How do you grip the side of a β-sheet? The site in question, on a pilin from Pragia fontium (a type 1 fimbria component), is made of strands and neighboring loops where greasy side chains lie among charged ones. A binder has to cover the first kind without leaving the second buried and unpaired.

The target's sequence: MNTIRKFSFLTIITILLTLPTTHLMAADNNAVALTAQIGKGSCSFSTSTDTVEFKNYIVNDFKSGDAVGILPLKLLYQCEGYDDGLKATVSVSGMTPQDTRVFLSGSSTASGVGFMLKDGNITETTGFYNAGTTLINGKLFSVNAVAQGEHIISIGFVKQNTASNVTSGNANAAVTFTFEFL

The starting design, a 66-residue minibinder: LKGVIIDFDVDFDYIKVVRESPDGDVALVELLNKDDEVVAKLAIFPENEGELKLDGKYHPVKVKVL

Folding the sequences together gives this model.
């Protein structure tokens, strides 16, 4: 009396799905990663997008003092319980290896380029360096402390003022906006 | 930035610069008494404008930087 029926009708084929590694070097992307932080205060805020992606340009497109392209970003914010006419302070920070006006991450493989931020809506690529107010690394600026607000920033893809030439590759930056109330 | 004169009745002995814009047009400062206690906070804006926080309330002020 020993009938061992092992019926194993279930061969579990465990397919280990390796996550596809999309690596940075396979894509010729030029992008600015955007982070908003709440500093001191009681406002909530975000950016209109987490990433601003520029199209590909060629080395000869980059001219001193100009942008090759400009993309808008909105700071979206809500400040509750404030009287009219009050202001919030915003700070800008990131990596600026050559010029405090020009953001460029150390992960970038292109050289002689970067990203310049302008306060407000700047649309003209010619003379971009001199247009409006440049948001340099560590700059503070004010916004109205309103219940719902939008603040427009223009991001220009530029030649470094200190560069004699531009080299091909990827250009990346990470920029953080921090809202601070007293 | 070493000191300020403001057009508001607030009793303080010195300032501490918390943050200053690299271009010098905006600054955040604390106003302290002789016991090193923060008695008010001040944002300094361009054109001698400012915003004072005192006792949880905000006041637009004029500011002269010394």
């Amino acid at each position: 009396m020993n009938t061992i029926r092992k019926f194993s009708f279930l061969t579990i084929i465990t397919i280990l799905l390796t996550l596809p590694t999309t690596h940075l070097m396979a894509a010729d992307n030029n992008a600015v990663a955007l982070t908003a932080q709440i500093g001191k205060g009681s406002c909530s805020f975000s950016t209109s997008t987490d990433t601003v992606e520029f199209k590909n340009y060629i080395v000869n497109d980059f001219k001193s003092g100009d942008a090759v392209g400009i993309l808008p970003l909105k700071l979206l914010y809500q400040c509750e319980g404030y009287d009219d006419g009050l202001k919030a302070t915003v700070s800008v920070s990131g990596m600026t290896p050559q010029d405090t006006r020009v953001f460029l991450s150390g992960s970038s493989t292109a050289s002689g380029v970067g990203f310049m931020l302008k306060d407000g809506n700047i649309t003209e690529t010619t003379g971009f360096y001199n247009a409006g107010t440049t948001l340099i690394n560590g700059k503070l600026f004010s916004v109205n402390a309103v219940a719902q607000g939008e603040h427009i920033i223009s991001i220009g893809f530029v030649k470094q003022n200190t560069a004699s030439n531009v080299t091909s590759g990827n250009a990346n930056a990470a920029v953080t906006f921090t809202f601070e109330f007293l | 930035l070493k000191g300020v004169i403001i057009d508001f009745d607030v009793d303080f002995d010195y300032i501490k610069v918390v943050r200053e814009s690299p271009d010098g047009d905006v600054a955040l400062v604390e106003l302290l008494n002789k016991d090193d206690e923060v008695v008010a906070k001040l944002a300094i804006f361009p054109e001698n404008e400012g915003e004072l926080k005192l006792d949880g309330k905000y006041h637009p002020v004029k500011v002269k930087v010394l």

Every structure here is computed, and every verdict on binding is a prediction drawn from a modeled interface, not a measurement. Each round mutates the template, meaning the best design so far. Mutations always refer to the binder.

Round one is R19E/V26I. The strand residue R19 forms a salt bridge with target E180, hydrogen-bonds to S91 and lies against L140, which V26 also touches from a loop. Compared with the template, the pair is predicted to reduce affinity sharply. The model cannot place the variant reliably, so there are no new contacts to read, but a glutamate facing E180 would plausibly turn attraction into repulsion.

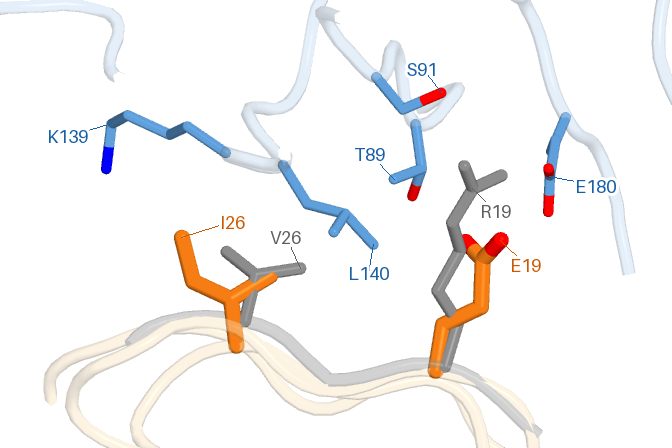
R19E/V26I overlaid on the template's pose near target S91, L140 and E180, with old side chains gray, new ones orange and target residues blue. These views use one predicted model apiece and draw its polar contacts as dashes; the discussion ignores those that don't recur across predictions.

Round two makes L42S/E51F, both on strands. L42 only grazes target L182, while E51 rests on L86 and hydrogen-bonds to the backbone of K87. The pair seems to hurt predicted binding badly, again leaving no trustworthy complex. Serine might weaken the binder's fold, or phenylalanine might crowd the target's backbone.

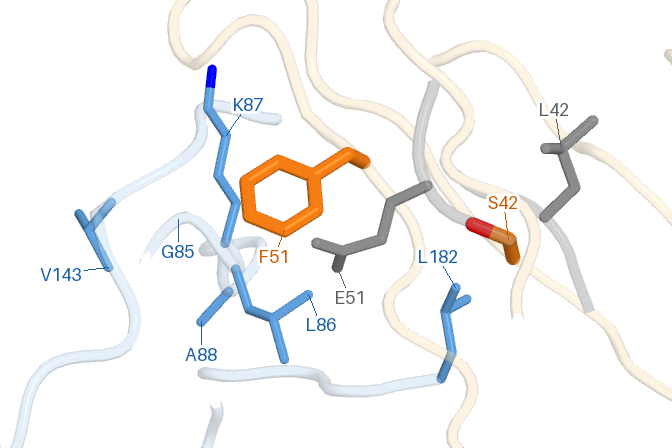
L42S/E51F on the template's pose, near target L86, K87 and L182.

Next comes E20K/V26I/L28K. E20 brushes target L140, V26 leans on it, and L28, on the third strand, covers T89 and E180. The variant is expected to fall far short of the template, and its placement is uncertain. Lysine at 28 could in principle pair with E180, but may serve poorly in a spot that leucine fills snugly.

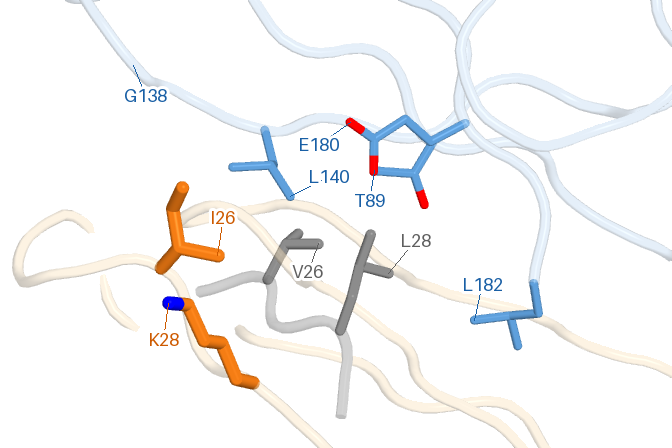
V26I and L28K on the template's pose, near target T89, L140 and E180.

R19D/F45R/E51A replaces the partner of target E180, a fourth-strand ring lying on K87 and S142, and the glutamate bonded to K87's backbone. This binder is predicted to bind far less tightly, with no dependable docking. Charge may explain it, since aspartate would face E180 and arginine would face K87.

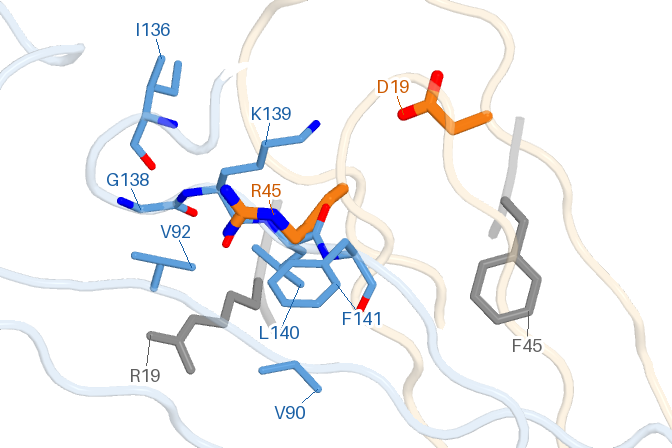
R19D and F45R on the template's pose, near target I136, K139 and L140.

Round five tries R19N/E20N, changing the arginine that bridges to target E180 and its neighbor at the fringe of L140. The prediction is a steep drop in affinity, without a settled pose. Asparagine would not repel E180, so simply losing the long, positive side chain may be costly.

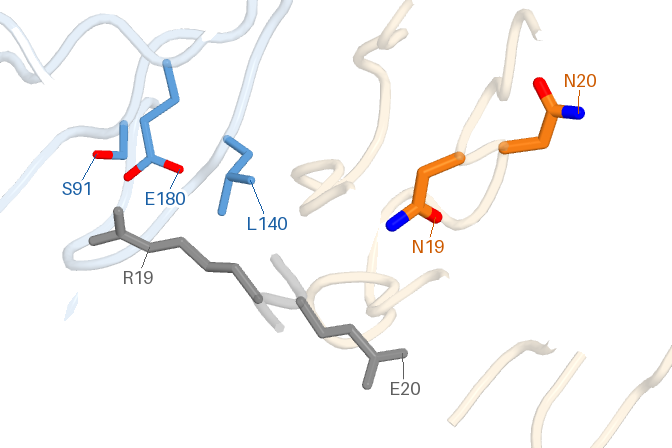
R19N/E20N on the template's pose, near target S91, L140 and E180.

K41L/A43G/F45H rewrites the fourth strand, where K41 and A43 touch target L182 and F45 covers K87 and S142. In the model, this seems to do great harm to binding, and no clear arrangement emerges. Glycine may loosen the strand, and histidine offers less nonpolar surface than phenylalanine.

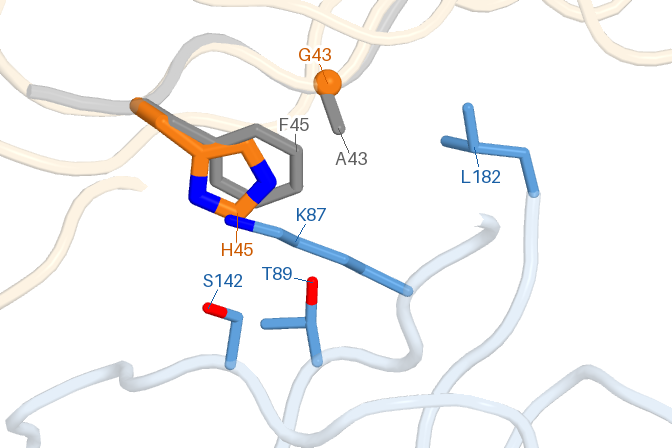
A43G and F45H on the template's pose, near target K87, S142 and L182.

In round seven, D25T/V26L/E51R alters a loop aspartate paired with target K139, the valine on L140 and the glutamate beside L86 and K87. The variant is expected to trail the template by a wide margin. Its geometry is unreliable, but giving up a salt bridge while bringing positive charge toward K87 is a plausible cause.

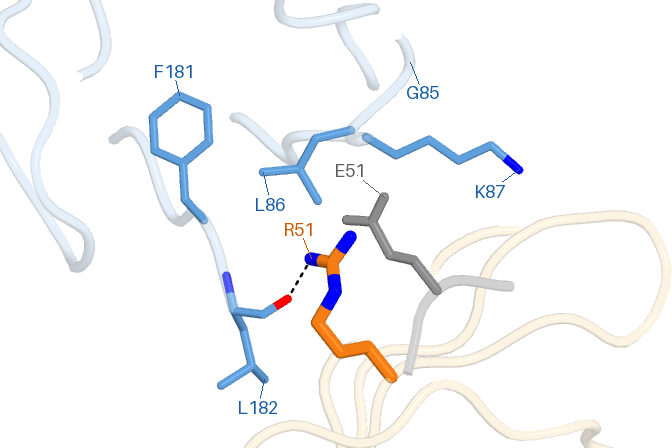
E51R with target L86, K87 and F181.

K41Y/K53V changes two strand lysines that touch L182, the target's last residue; K53 also hydrogen-bonds to its backbone. This binder should, by prediction, hold on much less tightly, and the model finds no convincing fit. Valine cannot make that side-chain hydrogen bond, and tyrosine may be too bulky here.

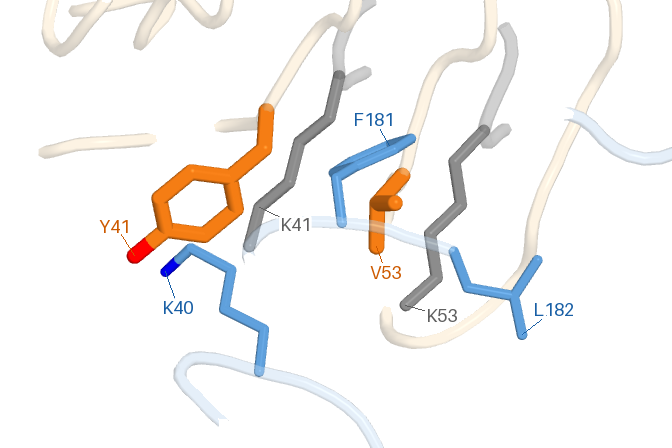
K41Y/K53V with target K40, F181 and L182.

Round nine, R19I/K41M/F45L, puts aliphatic side chains at positions that contact target E180, L182 and K87, respectively. It is predicted to weaken affinity greatly. With the pose in doubt, we can only infer that greasiness is no substitute for the salt bridge or the flat ring.

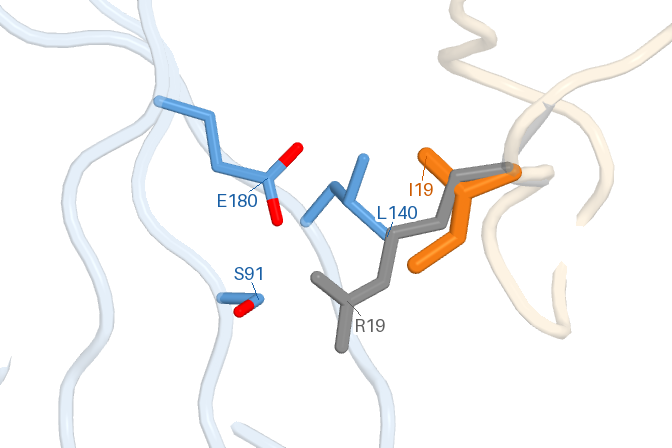
R19I on the template's pose, near target S91, L140 and E180.

V17I/E51Q combines a strand position that has no lasting target contact with the glutamate on L86 and K87. The pair seems not to matter for predicted binding, and the template stays. Q51 keeps both the packing and the backbone hydrogen bond, which suggests that this position does not need a negative charge. Elsewhere, binder Y58 picks up target F181 and D23 settles against K139, while L28 slips off T89.

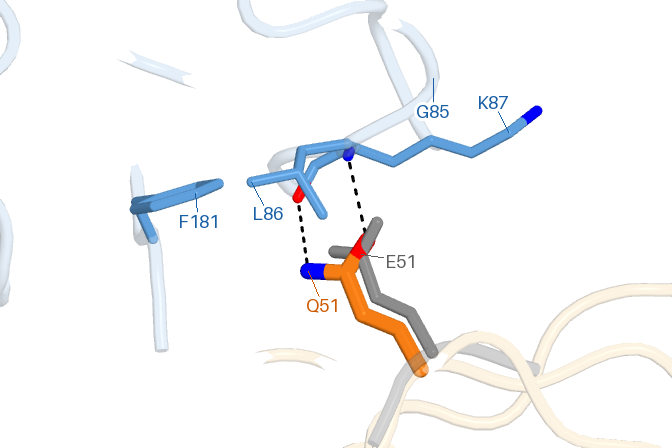
E51Q with target L86, K87 and F181.

Round eleven is R19K/E51Q, changing the arginine on target S91, L140 and E180 along with that same glutamate. The variant is expected to surpass the template, and both mutations carry forward. K19 gives up the bond to S91 but keeps the salt bridge, and lies along L140 and E180. Q51 retains its backbone bond and now presses on K87 and F181 as well as L86.

The target's tail is also held differently. Binder L28, A43 and Y58 gain contact with F181, while K41 and A43 leave L182 and K53 loses its hydrogen bond there. Covering that aromatic ring may be the benefit. Since E51Q made no difference alongside V17I, lysine probably contributes, though it is never tested alone.

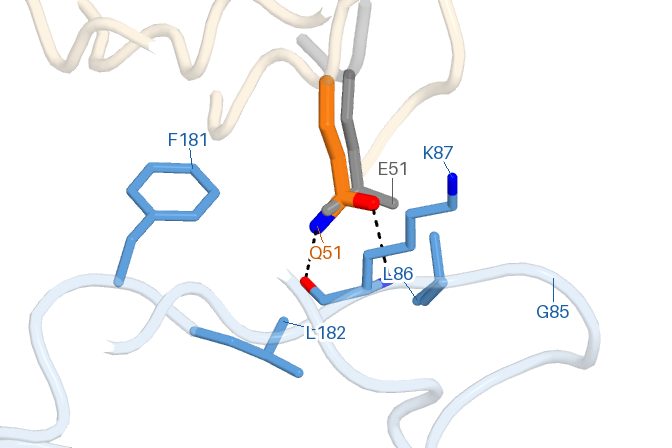
E51Q with target L86, K87, F181 and L182.

Next is S21V/Q51I. The loop residue S21 touches target L140 and hydrogen-bonds to its backbone, much as Q51 does with K87. The modeled binder grips far less tightly than the new template and has no credible pose. Neither replacement has a polar side chain, so the target's backbone groups may be left without partners.

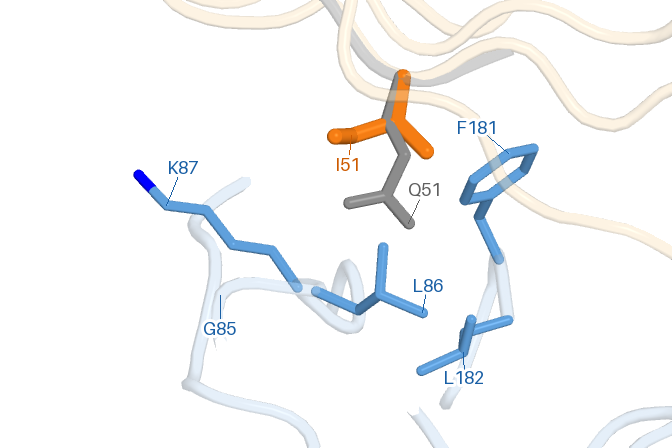
Q51I on the template's pose, near target L86, K87 and F181.

Round thirteen brings V26G/K41Q/L54Y. V26 sits on target L140, K41 now just skims F181, and L54, on the fifth strand, makes no steady contact. The combination is predicted to enhance affinity and becomes the template. G26 hardly reaches L140, Q41 lightly meets K40 and F181, Y54 stays clear, and binder D23 gains contact with I136. These contacts explain little. Glycine may let the loop relax, and glutamine removes a positive charge near target K40, but neither effect is isolated.

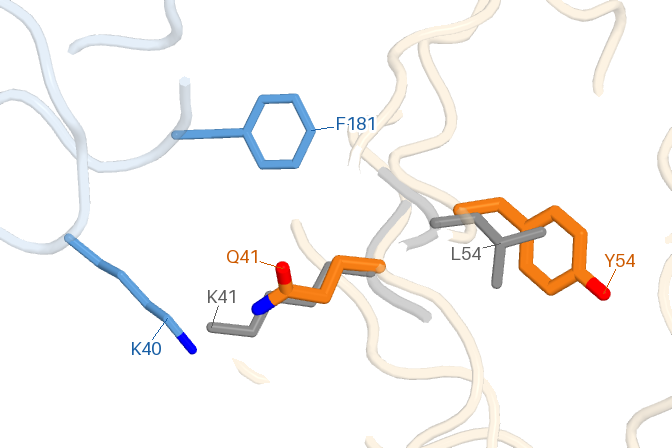
K41Q and L54Y with target K40 and F181.

G26L/Q41K/Y58I changes two positions in light contact, near target L140 and K40, plus the sixth-strand tyrosine that spans Y82, L86, F181 and L182. It seems to hurt computed binding severely. L26 reaches L140 and F141, but K41 sits near the like charge of K40, and I58 misses F181. Binder L28 and A43 lose F181 too, and D23 leaves I136. New contacts from A43 and K53 to L182, and from P60 to L86, apparently do not compensate. Earlier templates carried K41, so uncovering F181 may be the larger problem.

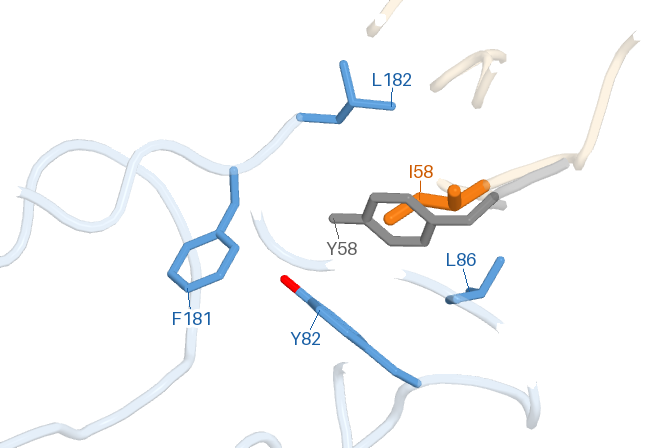
Y58I with target Y82, L86, F181 and L182.

Round fifteen makes F8Y/V17I, at a loop and a strand position that lack steady target contacts. The variant is expected to roughly equal the template, which is kept. Neither new side chain engages the target. Binder D23 loses I136 and D25 loses its salt bridge to K139, hinting that these contacts are dispensable.

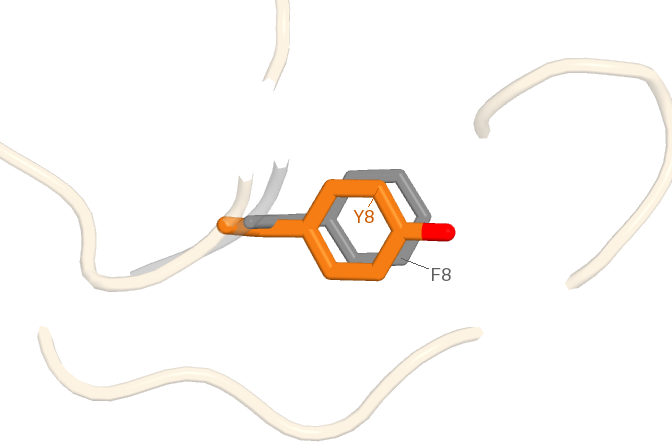
F8Y, with no target residue close enough to be drawn.

The best design overall is the one from round thirteen, carrying R19K/V26G/K41Q/E51Q/L54Y. It is predicted to bind far better than the start, with a confidently modeled interface.

Its sequence: LKGVIIDFDVDFDYIKVVKESPDGDGALVELLNKDDEVVAQLAIFPENEGQLKYDGKYHPVKVKVL

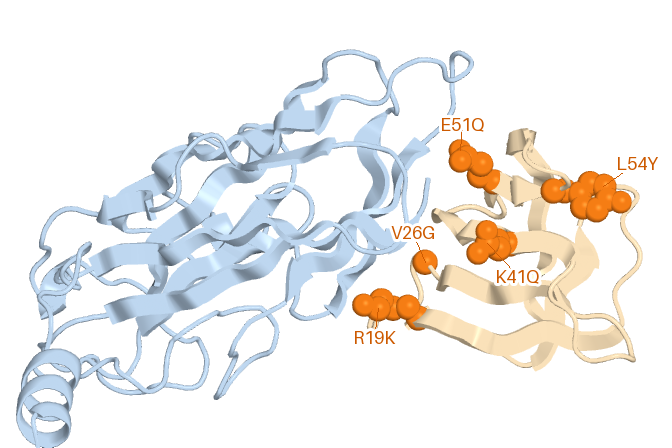
The final complex, with the target pale blue, the binder pale orange and side chains that differ from the start as orange spheres.

So what does this target want? The predictions favor a long, positive side chain at binder position 19, lysine in the best design, to pair with target E180 and lie on L140. They favor polar partners for the target's backbone: serine at 21 for L140, and glutamine or glutamate at 51 for K87. Around target F181 they favor close packing from L28, A43, Q51, K53 and the broad ring of Y58, with F45 covering K87 and S142. In the binder's loop, P22 meets target I136 and G138 while aspartates face K139. Position 26 can be as small as glycine, and a neutral glutamine suits 41.

The predictions disfavor acidic or uncharged residues at 19, hydrophobic ones at 21 and 51, added positive charge near target K87, and loss of the rings at 45 and 58. Because every mutation arrived with others, these are patterns across variants, and the share of any single residue remains uncertain.